The target is the N-acyltransferase YncA from Rhodobacterales.

Target sequence: MTLRTATPADAAAIKAIMKPVIDGSTASFSSIERSVEQWADLITARLNEGRAFYVAEVDGVVVGYATYEQFRSNNNGYRYTMEHSVYLSDAAQGRGFGRILLITIEEHAREAGHKSMIGVIDGDNTASIAFHQALGYKEVGRIPQSGYKFDRWLDALFMQKFL

Starting minibinder sequence: SGFREVIEILHKGIDVSADIGEQSDSEDDREYFDSKIEELFDLAQEYQTADEERQEEILEELQDILEEMKSEFEKRIKRINQ

Structure prediction before any mutation:
Amino acid sequence: MTLRTATPADAAAIKAIMKPVIDGSTASFSSIERSVEQWADLITARLNEGRAFYVAEVDGVVVGYATYEQFRSNNNGYRYTMEHSVYLSDAAQGRGFGRILLITIEEHAREAGHKSMIGVIDGDNTASIAFHQALGYKEVGRIPQSGYKFDRWLDALFMQKFL
Amino acid sequence: SGFREVIEILHKGIDVSADIGEQSDSEDDREYFDSKIEELFDLAQEYQTADEERQEEILEELQDILEEMKSEFEKRIKRINQ
């Protein structure tokens, strides 16, 4: 497995990773896919802002990505608090790749001067809670019935690690 | 940086664990290597908040664990191939 900085050329692979997440899981509360162009623009924008955007490659195939953005990006009062996104293809799950991706973007954020990292997850996702707890995140808040997907309400669970 | 070395050691440890998983159906082998992977990640997490002296100790500990895993992998492969 190789970690490298994403480029806009990775957009189609990232879209493909996200399709089953959007269509079939609550790992993201979104029900709307980004286009390839929107992914390419997002990669460029985050790198231009000094954020991390990494892809994980296995045998030349992109199998995952990790990035972060400002928590509550519409208010500069949160400019030292980042929120992560880490996703893997199904075939890459359970091999430690998600843990490596997350600690890599945490270190990038720490070196950039940011002070905490937030994960926002489905409050019923016990595997994701355990994953974050193993990496030093703590539950800091729960907003009940704040997400809506698959014709049901979802709780947003906020987990935080200081960098 | 030292943290890039930490990540490199984690990658190598995961590769060793994956290689034994392809070669062996032993639950004992899986438990051993899974336990070592957790030790590597625990140390990597400590590295992120440690001072420079402790960070250097952690790098040495990580390398020692990786060398143990490689040695144990070789022993188990020899046993399986006999």

All structures and outcomes here come from computed predictions of the interface, not from measurements.

What does L10M do in the binder's first helix? The starting design has no reliable modelled position on the target, so Leu10 has no contacts to go by.

Result: The mutation is predicted to be harmful, and the start remains the running best. The mutant cannot be placed reliably either, so contacts do not explain the loss.

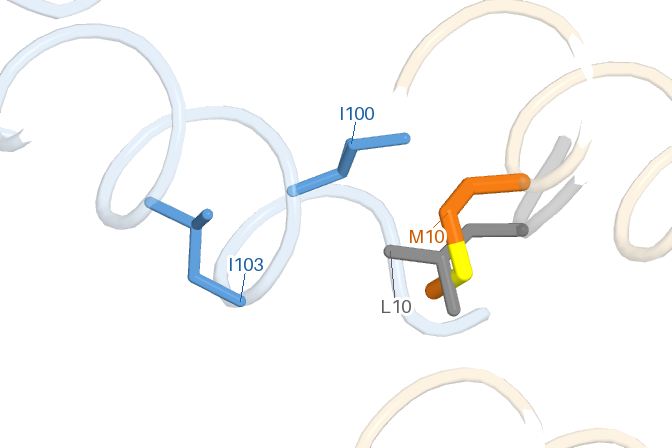
L10M near the target's Ile100 and Ile103, with the old side chain gray, the new one orange and target residues blue. The close-ups each come from a single predicted structure, whose polar contacts are dashed; the discussion ignores those that don't recur across predictions.

How does I14T fare, putting a small polar side chain in place of Ile14, another first-helix residue with no assigned partners?

Result: Predicted binding is essentially unchanged, and Ile14 stays. The binder's placement is still uncertain.

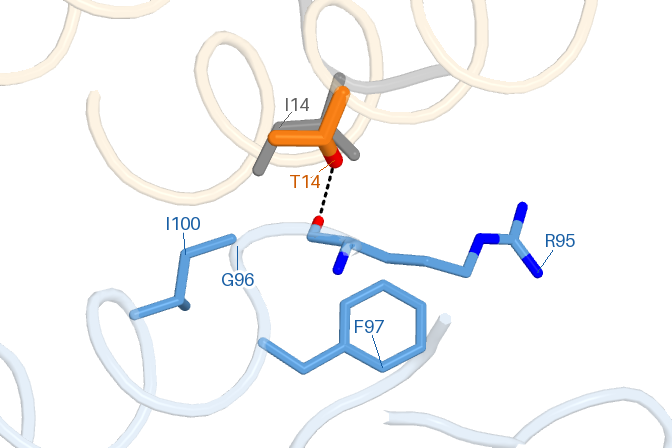
I14T with the target's Arg95, Gly96, Phe97 and Ile100.

What if the same isoleucine gives way to a polar ring, in I14H?

Result: The change is predicted to be harmless, but brings no gain and is not kept. The model does now place the binder, with His14 against the target's Gly96 and Ile100, so a defined pose need not mean a better design.

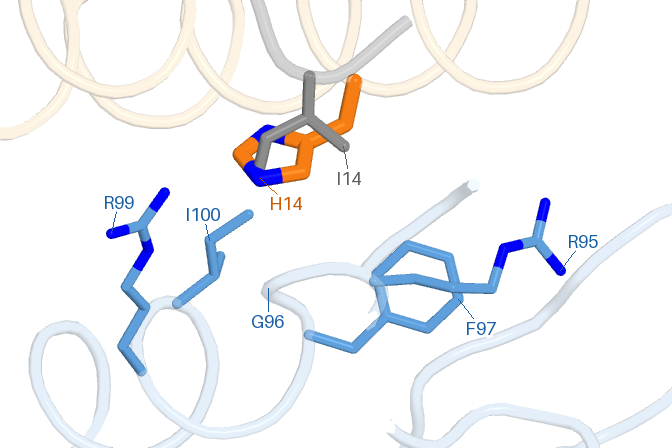
I14H with the target's Gly96, Phe97 and Ile100.

Does I7T, which makes the first helix less hydrophobic, help or hurt? The partners of Ile7 are likewise undefined in the running best.

Result: It is expected to hurt. The mutant finds no settled position, leaving no contacts from which to infer a cause.

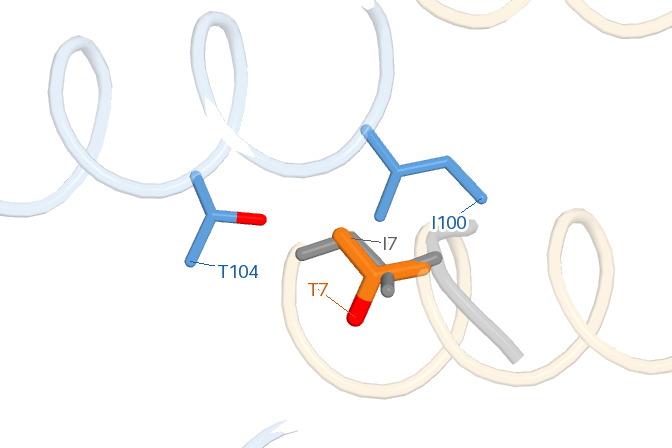
I7T beside the target's Ile100 and Thr104.

In the binder's second helix, what comes of Q48W, which swaps a glutamine of uncertain contacts for a bulky aromatic residue?

Result: The mutant is inferior by the score, so Gln48 stays. Its placement is unresolved, and so is the reason.

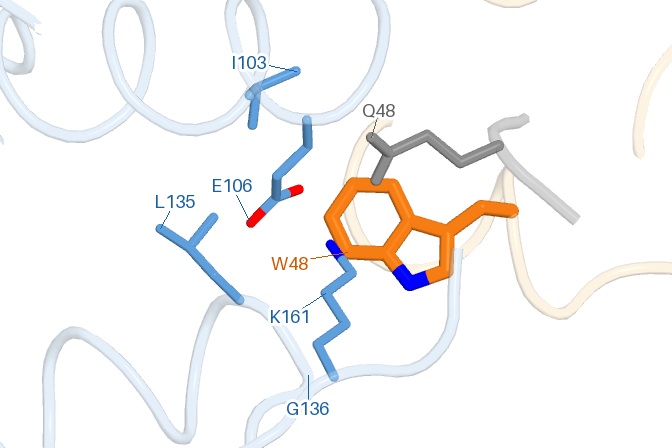
Q48W with the target's Glu106, Leu135 and Lys161.

Back in the first helix, what does A18L do? It enlarges Ala18, which also has no assigned contacts.

Result: Predicted binding is improved, and this mutant becomes the running best. The binder takes up a defined position, with Leu18 against the target's Arg95 and Phe97. Leucine probably reaches nonpolar surface that alanine is too short to cover.

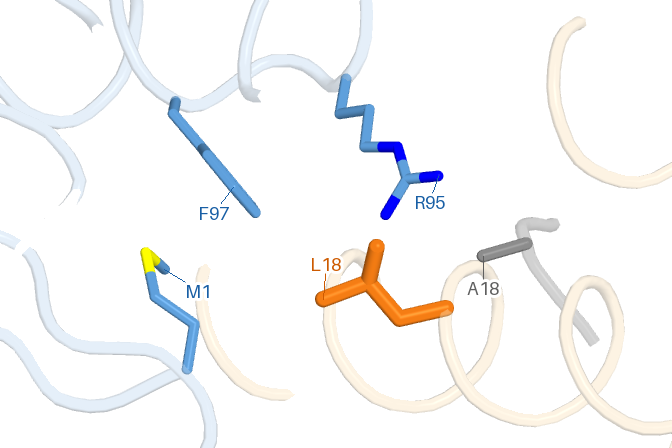
A18L with the target's Met1, Arg95 and Phe97.

The binder's Ile7 now rests on Ile100, Ile103 and Glu107 of a target helix. How does I7Q fare there?

Result: The mutant is less likely to bind, by the model, and loses its reliable placement. Threonine and glutamine both do worse than isoleucine, which suggests that the target's isoleucines need a hydrophobic partner.

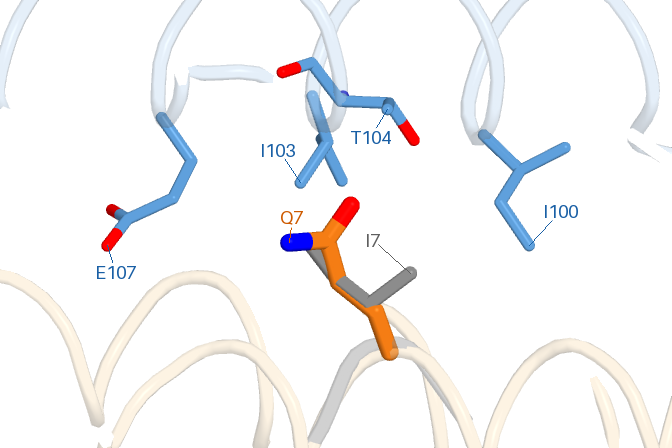
I7Q laid onto the earlier design's pose, with the target's Ile100, Ile103, Thr104 and Glu107.

Near the start of the first helix, the binder's Phe3 lies against the target's Glu107. What happens when F3R brings in a positive charge?

Result: Predicted binding is reduced. The model can no longer place the binder with confidence, so the cause is unclear. An opposite charge nearby evidently does not guarantee a gain.

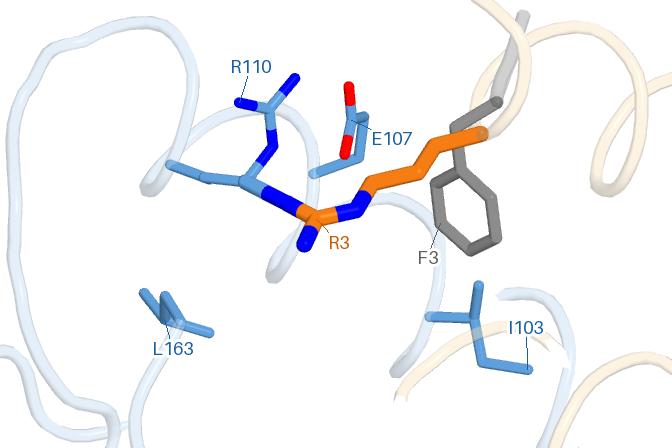
F3R with the target's Ile103, Glu107 and Arg110.

Gln45, in the binder's second helix, only grazes the target's Ala134, Leu135 and Gly136. What does the shorter, nonpolar side chain of Q45V do?

Result: This mutant is far superior by the score, and Q45V joins A18L in the running best. Val45 sits against the target's Leu135, probably a better match for it than a polar amide. Elsewhere, the binder's Ile14 and Phe41 gain contact with the target's Met1 and Gly96, respectively, and its Gln48 forms a hydrogen bond to the target's Glu106. The binder's Leu18 leaves the target's Arg95, another sign that the whole interface may have resettled.

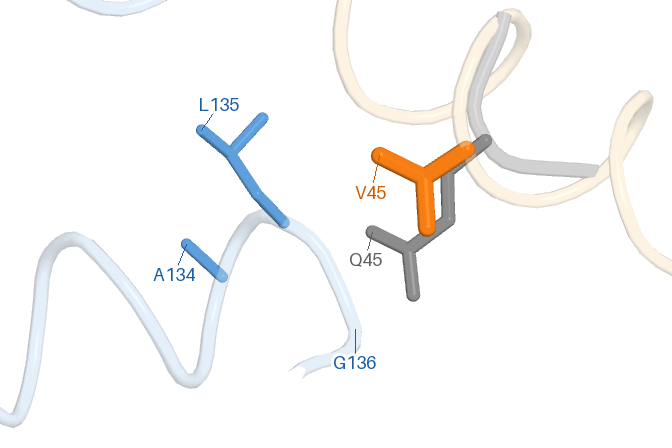
Q45V with the target's Ala134, Leu135 and Gly136.

One turn away, the binder's Phe41 covers the target's Gly96, Arg99 and Ile100. How does the larger ring of F41W do?

Result: It is predicted to be very harmful. Trp41 trades the target's Gly96 for Ile103 and Leu135. The binder's Ile14 loses the target's Met1, its Leu18 regains the target's Arg95, and its Glu22 moves away from the target's like-charged Asp59. The extra bulk may push the binder out of its favored seating, at a cost the new contacts do not repay.

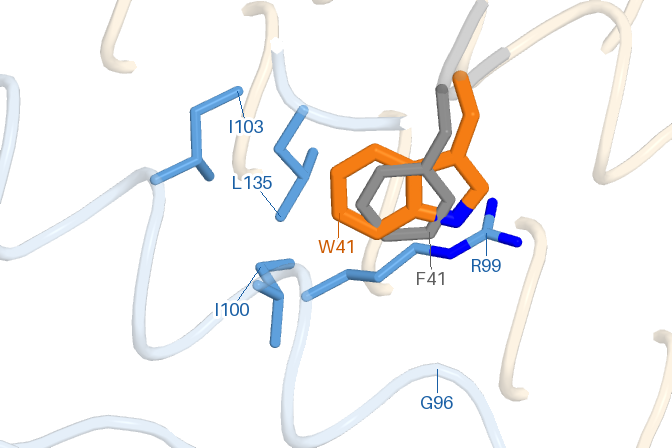
F41W with the target's Gly96, Arg99, Ile100, Ile103 and Leu135.

Arg4, in the binder's first helix, leans on the target's Glu107 and forms a salt bridge with its Glu111. What follows from R4L?

Result: Predicted binding is sharply reduced. Leu4 makes no lasting contact with the target, probably because a shorter, uncharged side chain has little to offer this acidic patch.

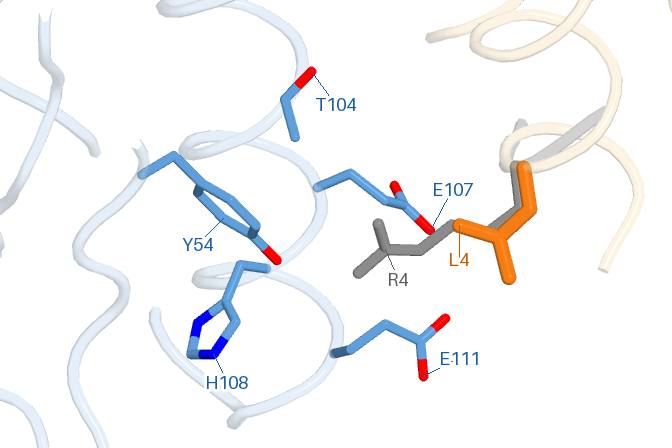
R4L with the target's Glu107, His108 and Glu111.

What about F41A, which leaves a methyl group where the binder's ring meets the target's Gly96, Arg99 and Ile100?

Result: The mutation is expected to hurt a great deal. Ala41 merely brushes the target's Arg99. The binder's Leu10 and His11 pick up the target's Ile100 and Leu3, respectively, and its Asp42 gains a salt bridge to that same arginine. However, its Ile7 loses the target's Glu107, and its His11 loses a hydrogen bond to the target's Met1 backbone. With tryptophan and alanine both faring badly, the site seems to suit the size of phenylalanine.

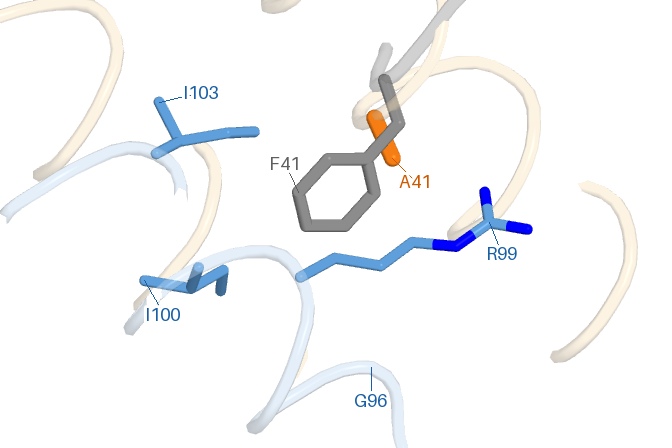
F41A with the target's Gly96, Arg99, Ile100 and Ile103.

In the running best, Phe3 touches the target's Ile103 and Glu107. What does F3M do by exchanging the ring for a flexible chain?

Result: It is predicted to be helpful and is carried forward with A18L and Q45V. Met3 keeps only the Glu107 contact, while the binder's Ser1 gains a hydrogen bond to that glutamate and its Leu10 meets the target's Ile100. A slimmer side chain that stays nonpolar, unlike arginine, may let the helix settle more snugly.

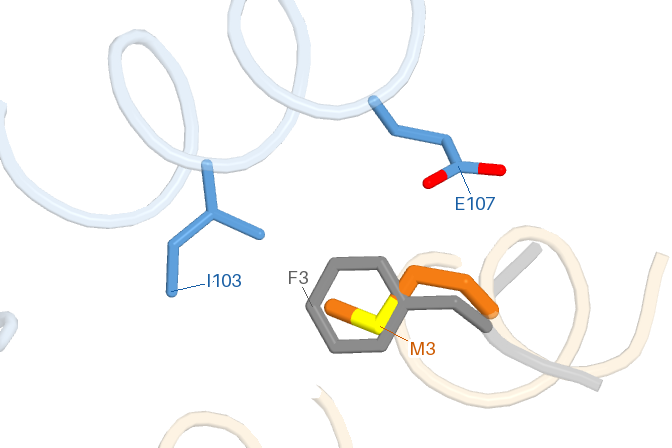
F3M beside the target's Ile103 and Glu107.

His11, in the binder's first helix, lies against the target's Met1 and hydrogen-bonds to its backbone. How does H11Q compare?

Result: Predicted binding is about the same, and His11 stays. Gln11 touches the target's Met1, Leu3 and Ile100 but lacks the backbone hydrogen bond, and the binder's Ser1 loses its bond to the target's Glu107. Broader packing may offset these losses.

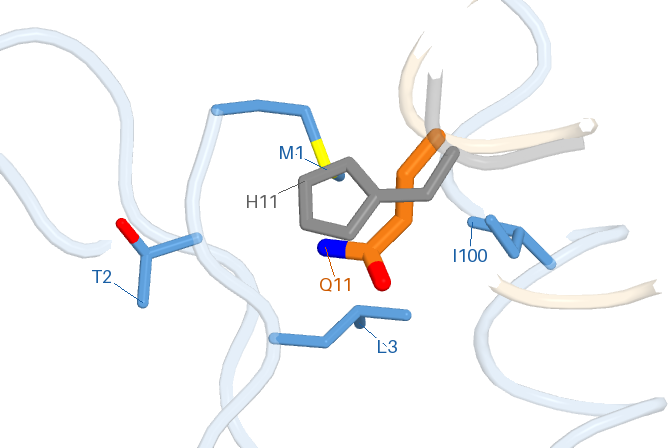
H11Q with the target's Met1, Thr2, Leu3 and Ile100.

The binder's Arg4 still pairs with the target's Glu111. What happens when R4F puts an aromatic ring there?

Result: By the model, the mutant is less likely to bind. Like leucine, Phe4 finds no stable partner, which again points to the lost salt bridge.

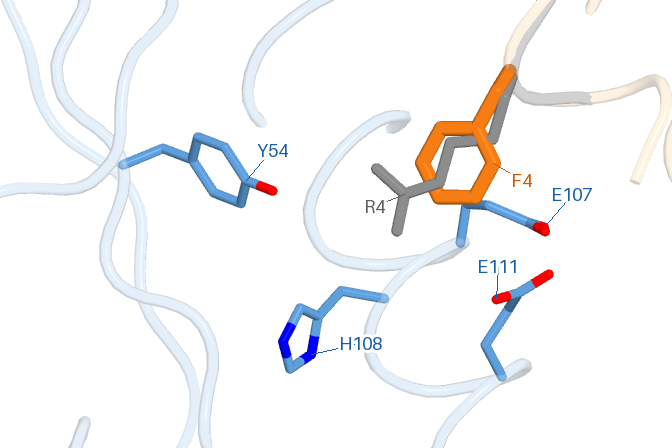
R4F with the target's Tyr54, Glu107, His108 and Glu111.

The binder's Val45 rests on the target's Leu135. What is the effect of trimming it with V45A?

Result: The mutant is inferior by the score, and valine stays. Ala45 only skims the target's Ala134. Taken with glutamine, this suggests the position needs a side chain that is both nonpolar and large enough to meet the leucine.

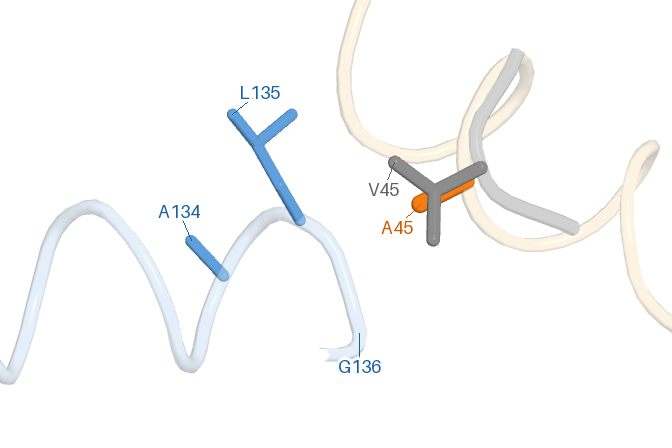
V45A with the target's Ala134, Leu135 and Gly136.

The binder's Ile14 now sits among the target's Met1, Gly96, Phe97 and Ile100. Does moving its branch point with I14L matter?

Result: The swap is predicted to be harmless, though it is not adopted. Leu14 loses the target's Phe97 but keeps the other partners, which seems to be enough.

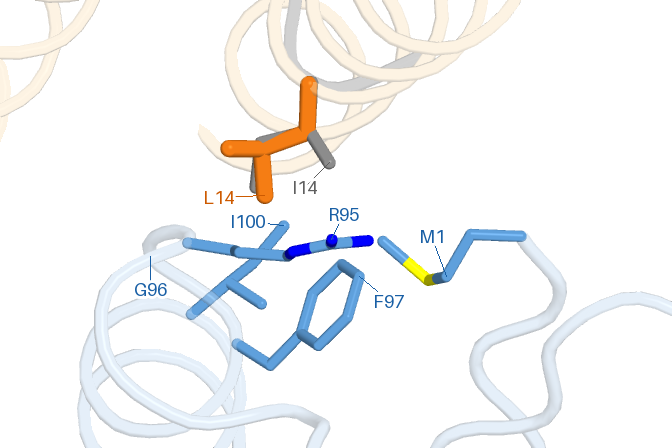
I14L with the target's Met1, Gly96, Phe97 and Ile100.

Ile37, in the binder's second helix, makes only glancing contact with the target's Arg99. How does a positive charge fare there, in I37K?

Result: Predicted binding is essentially unchanged, and Ile37 stays. Lys37 hydrogen-bonds to the backbone of the target's Arg95 and the binder's Leu10 gains the target's Ile103, while the bond from the binder's Ser1 to the target's Glu107 disappears. These changes may roughly cancel.

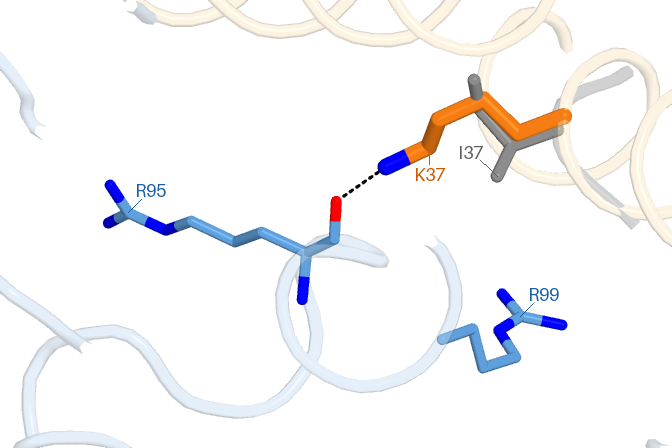
I37K beside the target's Arg95 and Arg99.

The best design overall carries F3M, A18L and Q45V. It is far superior to the start by the score, and its interface is predicted with confidence.

Final sequence: SGMREVIEILHKGIDVSLDIGEQSDSEDDREYFDSKIEELFDLAVEYQTADEERQEEILEELQDILEEMKSEFEKRIKRINQ

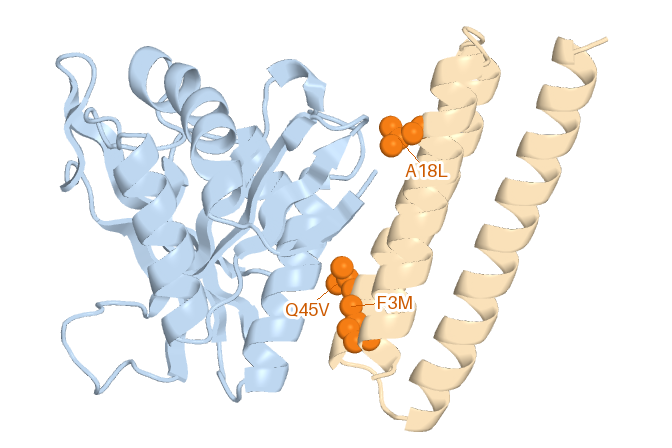
The final complex, with the target pale blue, the binder pale orange and the side chains changed by F3M, A18L and Q45V as orange spheres.

The predictions favor a binder whose first two helices cover the target's nonpolar surface around Gly96, Phe97, Ile100, Ile103 and Leu135. The binder's Ile7, Leu10, Ile14 and Leu18 line one helix, with Phe41 and Val45 on the other. Fit appears to matter as much as hydrophobicity: position 41 prefers phenylalanine to a larger or much smaller residue, position 45 prefers valine to glutamine or alanine, and position 18 gains from leucine's reach. Position 3 does best with methionine, while 11, 14 and 37 tolerate the substitutions tried.

Around that patch, the models favor polar partners, most clearly the binder's Arg4 for the target's Glu111. The binder's His11 and Asp15 bond to the target's Met1 backbone, its Ser1 to the target's Glu107 and its Gln48 to the target's Glu106 and Lys161, while its Glu38 pairs with the target's Arg99, although Ser1, Asp15 and Glu38 are untested by mutation. On the binder, the predictions argue against polar residues at 7, hydrophobic ones at 4, arginine at 3, methionine at 10, tryptophan at 48 and resizing Phe41.